User: The target is a bacterial polymerase nucleotidyl transferase domain-containing protein.

Target sequence: MDIEIYLKEAVRRIIEKFNPEKIILFGSYAYGQPTADSDMDLMVIMNTEEKPHKRAVPLRKALKGIGIPKDIIVKTPEEFDRFKNIVGTVIYPAAHKGKVLYERR

Starting nanobody, numbered sequentially along the chain: QLQLVESGGGLVQAGGSLRLSCTASGFTFYMGWFRQGPGKEREFVASINLVFGPTYYADSVKGRFTISRDNAKNTLYLQMNSLKSEDTAVYYCAATTTLYSRPATRLSDFDYWGKGTRVTVSS

Expert: Every structure and effect described here is computationally predicted rather than measured.

User: In the binder's CDR3 loop, Leu99 forms backbone hydrogen bonds with target Leu101 and Glu103 and rests against Tyr102. Binder Ser101 bonds to the backbone of target Glu103 and Arg105 and contacts Arg104. Does Leu99 to Pro with Ser101 to Gly strengthen, weaken or preserve binding?

Expert: Weakens it greatly, by this estimate, and no reliable binding arrangement emerges. Proline lacks the amide hydrogen used in backbone pairing and glycine adds flexibility, so either could be responsible.

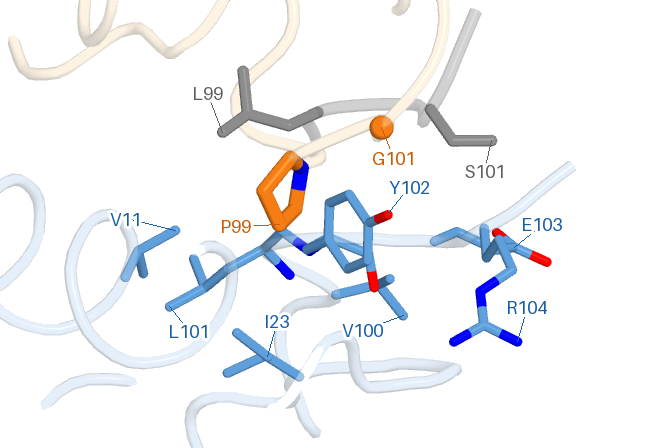
Leu99 to Pro and Ser101 to Gly are overlaid on the earlier pose near target Leu101 and Glu103, with old side chains gray, new ones orange and target residues blue. The close-ups each come from a single predicted structure, whose polar contacts are dashed; a bond that most other predictions lack is treated as absent in the text.

User: Before I order binder Ser101 to Glu alone, beside target Glu103, Arg104 and Arg105, does it hurt binding?

Expert: Yes, predicted binding suffers. The glutamate contacts target Arg104, but both hydrogen bonds disappear. A longer side chain may not fit where the backbones meet.

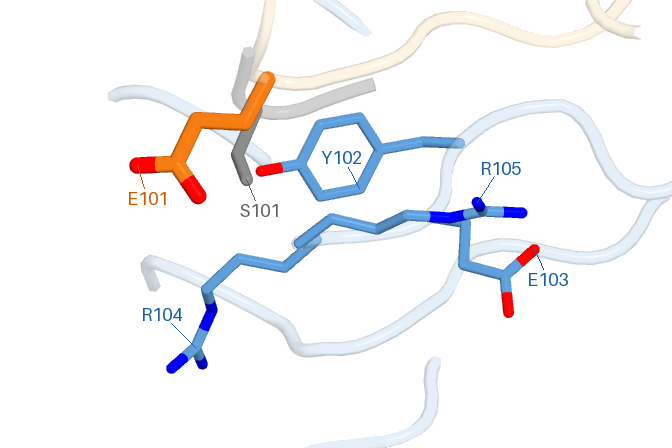
Ser101 to Glu is shown with target Glu103, Arg104 and Arg105.

User: Binder Phe52, in CDR2, lies against target helix residues Arg12, Ile15 and Glu16. Label Phe52 to Arg as gain, loss or neutral.

Expert: A large predicted loss. The binder has no dependable placement, perhaps because the new positive charge is repelled by target Arg12.

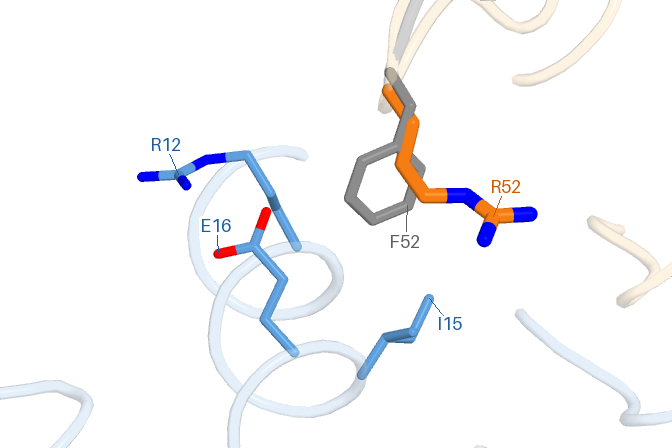
Phe52 to Arg is shown with target Arg12, Ile15 and Glu16.

User: Binder Phe27, in CDR1, touches target Glu4 and Leu7, while binder Leu99 pairs with the target strand. Is Phe27 to Tyr with Leu99 to Phe an improvement?

Expert: No, a severe predicted regression, with no convincing complex. The hydroxyl may suit target Leu7 poorly, or the ring at 99 may crowd the strand; this mutant cannot separate them.

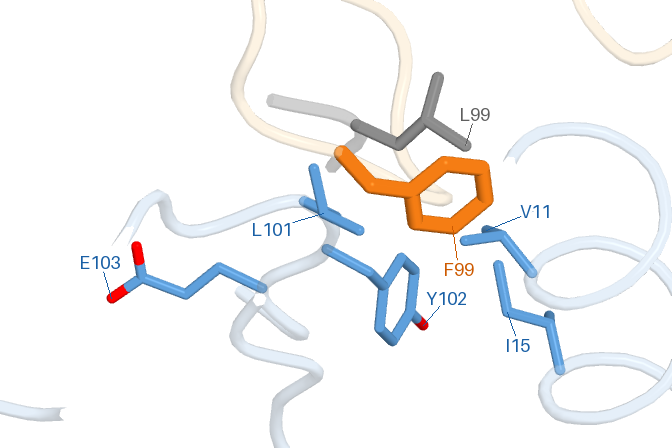
Leu99 to Phe is overlaid on the earlier pose near target Leu101, Tyr102 and Glu103.

User: Rate binder Ser101 to Tyr, replacing the serine bonded to target Glu103 and Arg105, as positive, negative or null for affinity.

Expert: Strongly negative, by prediction. The binder's position becomes uncertain, plausibly because a bulky ring cannot sit where serine does.

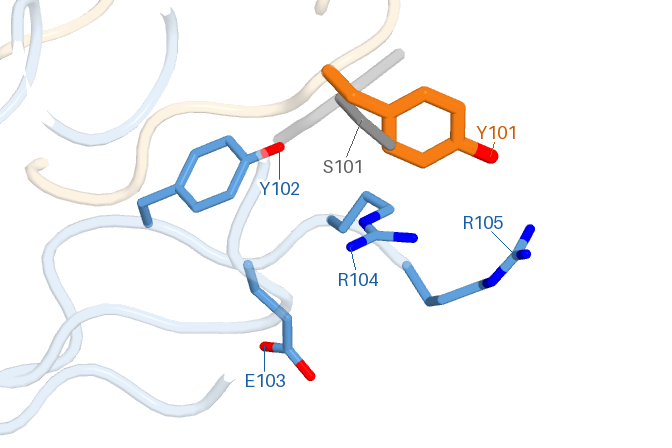
Ser101 to Tyr is shown with target Tyr102 through Arg105.

User: Binder Phe29, in CDR1, nestles among target Leu7, Lys8, Val11 and Leu101. What is your estimate for Phe29 to Leu, together with Ser101 to Trp at the strand's end?

Expert: Binding weakens, by this estimate. Leu29 touches only target Lys8 and Leu101. Trp101 still pairs with target Glu103, but its other hydrogen bond moves from Arg105 to Arg104. Binder Phe27 gains contact with target Leu101, while binder Val51 and Arg102 lose their packing against target Lys8 and Arg105, respectively. This mutant alone implicates neither substitution individually.

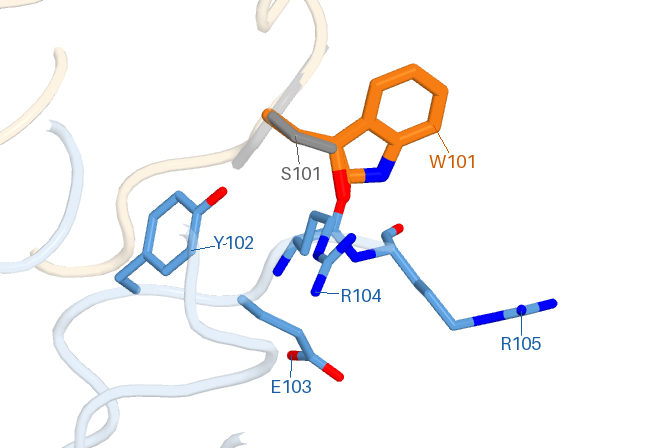
Ser101 to Trp is shown with target Tyr102 through Arg105.

User: Before I order binder Phe29 to His, in that patch around target Leu7 and Val11, does it hurt binding?

Expert: Yes, predicted binding suffers badly, and no trustworthy pose remains. Polar histidine probably suits this largely hydrophobic patch poorly.

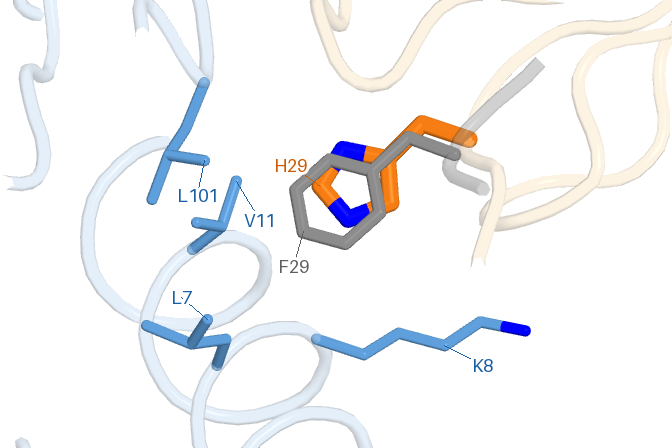
Phe29 to His is shown with target Leu7, Lys8, Val11 and Leu101.

User: Binder Phe27 touches target Glu4 and Leu7, and binder Phe52 covers target Arg12, Ile15 and Glu16. Label Phe27 to His with Phe52 to Gln as gain, loss or neutral.

Expert: Neutral, as modelled, so the start remains the running best. His27 contacts target Glu4 and adds a backbone hydrogen bond to it, Gln52 only grazes target Ile15, and binder Arg102 gains backbone pairing with target Arg105. New bonds may offset lost packing.

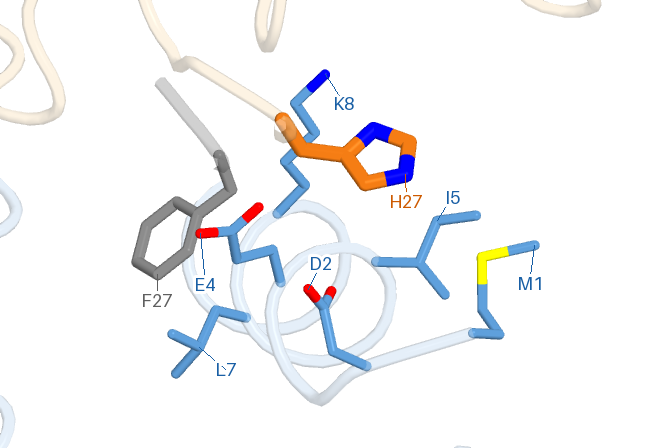
Phe27 to His is shown with target Glu4 and Leu7.

User: Is binder Phe29 to Leu alone, replacing the ring against target Leu7, Lys8, Val11 and Leu101, an improvement?

Expert: Yes, a predicted improvement, and it becomes the running best. Leucine keeps only target Lys8 and Leu101, and binder Val51 leaves Lys8. Those losses do not explain the gain, though a smaller hydrophobic group may fit more comfortably. This suggests Trp101 was the liability in the earlier pair.

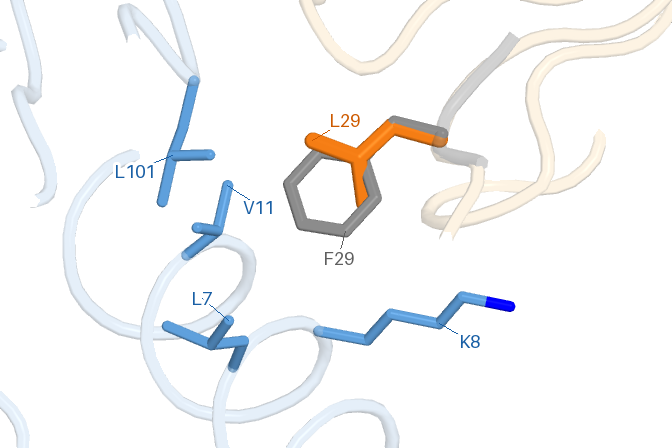
Phe29 to Leu is shown with target Leu7, Lys8, Val11 and Leu101.

User: Neighbouring binder Tyr30 has no consistent target contact. Rate Tyr30 to Ala for affinity.

Expert: Positive, by prediction, and it joins Leu29 in the running best. Alanine makes no lasting contact either, so the interface offers no explanation; an effect on loop shape is possible.

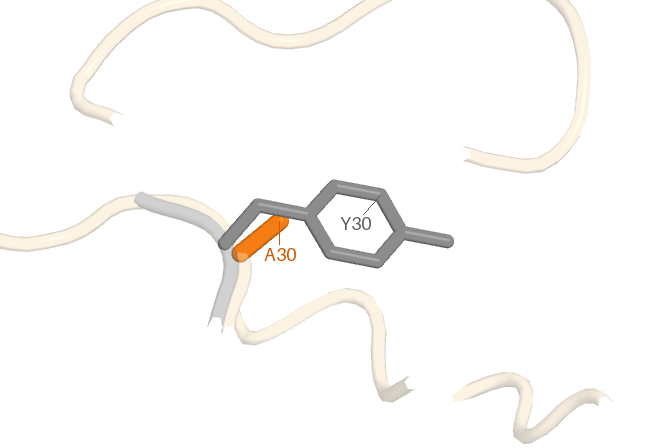
Tyr30 to Ala is shown with no target residue near enough to draw.

User: On this background, binder Ser101 still bonds to target Glu103 and Arg105. Does Ser101 to Tyr strengthen, weaken or preserve binding?

Expert: Weakens it sharply, by this estimate. Tyrosine keeps the pairing with target Glu103 and contact with Arg104 but loses the bond to Arg105, from which binder Arg102 also moves away. Serine's short reach probably matters for that bond.

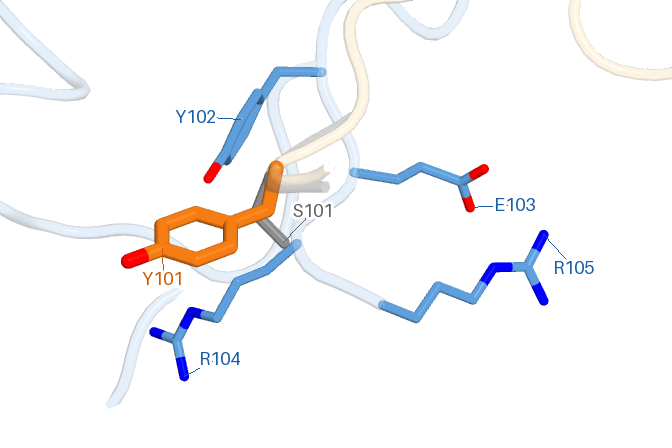
Ser101 to Tyr is shown beside target Glu103, Arg104 and Arg105.

User: Binder Tyr100 currently leans on target Glu103. Before I order Tyr100 to Phe, does it hurt binding?

Expert: No, it is predicted to be essentially neutral and is not kept. Phenylalanine contacts target Glu103 and Arg105, suggesting the hydroxyl is dispensable.

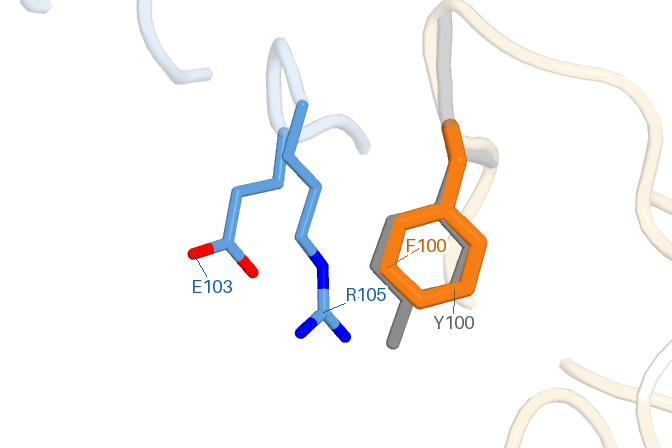
Tyr100 to Phe is shown with target Glu103 and Arg105.

User: Binder Arg102 sits against target Arg105, another positive residue. Label Arg102 to Glu as gain, loss or neutral.

Expert: A predicted gain, carried into the running best. Glu102 only brushes target Arg105, but binder Asp109 now forms a salt bridge with that arginine. Removing the repulsion probably lets this pair form.

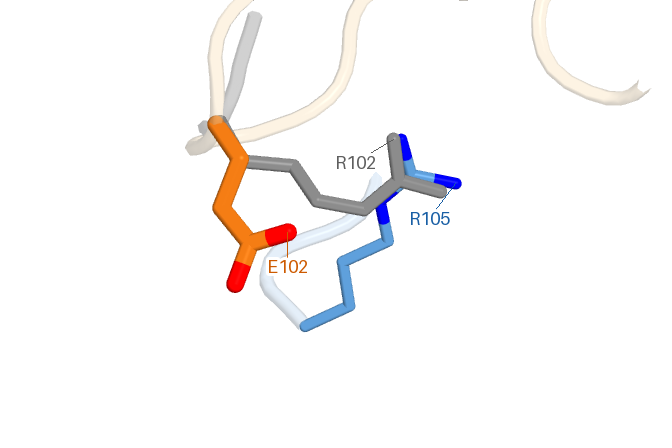
Arg102 to Glu is shown with target Arg105.

User: Binder Thr98, in CDR3, presses against target Val100 and hydrogen bonds to its backbone. Is Thr98 to Ala an improvement?

Expert: No, a predicted regression. Alanine merely skims target Val100 and Leu101, and the missing hydroxyl bond is the likely cost.

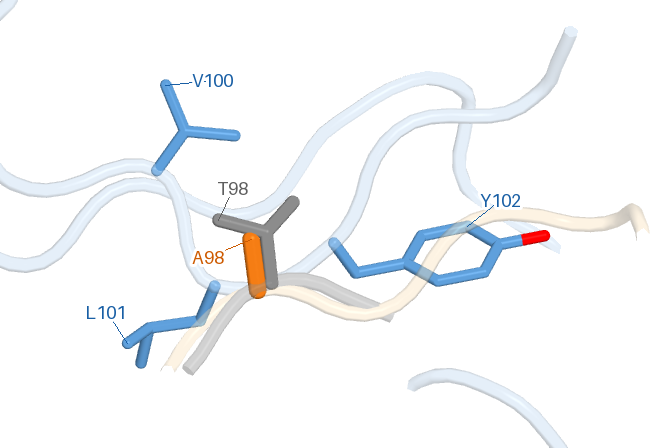
Thr98 to Ala is shown with target Val100, Leu101 and Tyr102.

User: Binder Phe27 touches target Glu4 and Leu7, its backbone now bonding to Glu4, while binder Thr98 holds target Val100. Rate Phe27 to His with Thr98 to Met.

Expert: Negative for predicted affinity. His27 retains only target Leu7, and Met98 contacts target Val100 and Glu103 without threonine's hydrogen bond. Either lost bond could contribute.

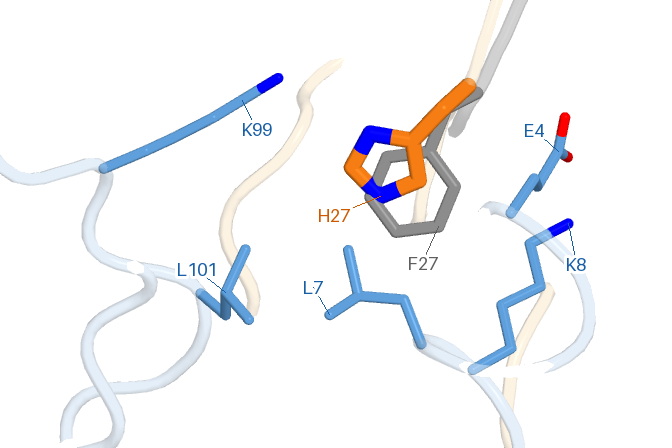
Phe27 to His is shown with target Glu4, Leu7 and Lys8.

User: In CDR3, binder Thr97 lightly touches target Lys99, Val100 and Leu101, and binder Ala104 has no stable contact. Does Thr97 to Ser with Ala104 to Gln strengthen, weaken or preserve binding?

Expert: Strengthens, by this estimate, and both are kept. Ser97 makes the same light contacts, Gln104 grazes target Arg105, and binder Leu99 and Ser101 gain packing against target Tyr102. The loop may settle closer, though neither substitution can be credited alone.

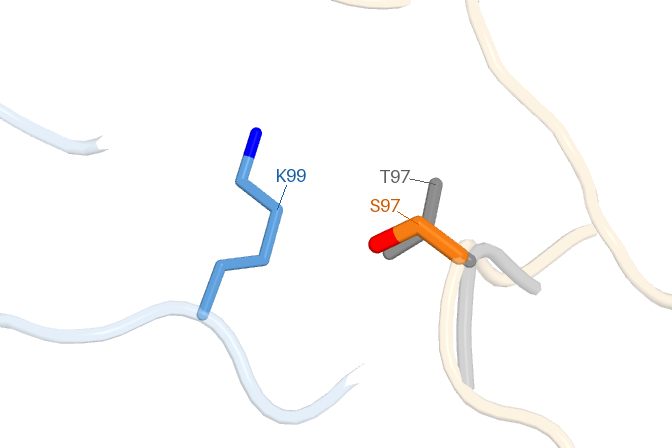
Thr97 to Ser is shown with target Lys99.

User: Which design is best overall?

Expert: The one combining Phe29 to Leu, Tyr30 to Ala, Thr97 to Ser, Arg102 to Glu and Ala104 to Gln. It has a confidently modelled interface and is predicted to bind far better than the start.

Its sequence: QLQLVESGGGLVQAGGSLRLSCTASGFTLAMGWFRQGPGKEREFVASINLVFGPTYYADSVKGRFTISRDNAKNTLYLQMNSLKSEDTAVYYCAATSTLYSEPQTRLSDFDYWGKGTRVTVSS

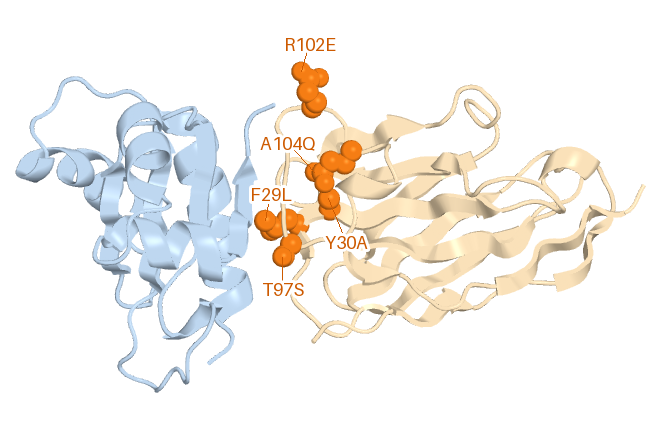
The final complex shows the target in pale blue and the binder in pale orange, with substituted side chains as orange spheres.

User: What does this target want from a binder?

Expert: The predictions favor backbone pairing of binder Leu99 and Ser101 with target Leu101 and Glu103, supported by small hydroxyl side chains at binder 98 and 101. Either tyrosine or phenylalanine serves at 100. Glutamate is preferred to arginine at 102, apparently freeing target Arg105 to meet binder Asp109.

Against the target helix, they favor leucine at binder 29, with Phe27, Val51 and Phe52 supplying further packing. Ala30 and the Ser97 and Gln104 pair seem to help indirectly.

They argue against bulky residues at binder 101, histidine at 29, arginine at 52 and losing the hydroxyl at 98. Replacing Leu99 also looks risky, though that evidence comes only from double mutants.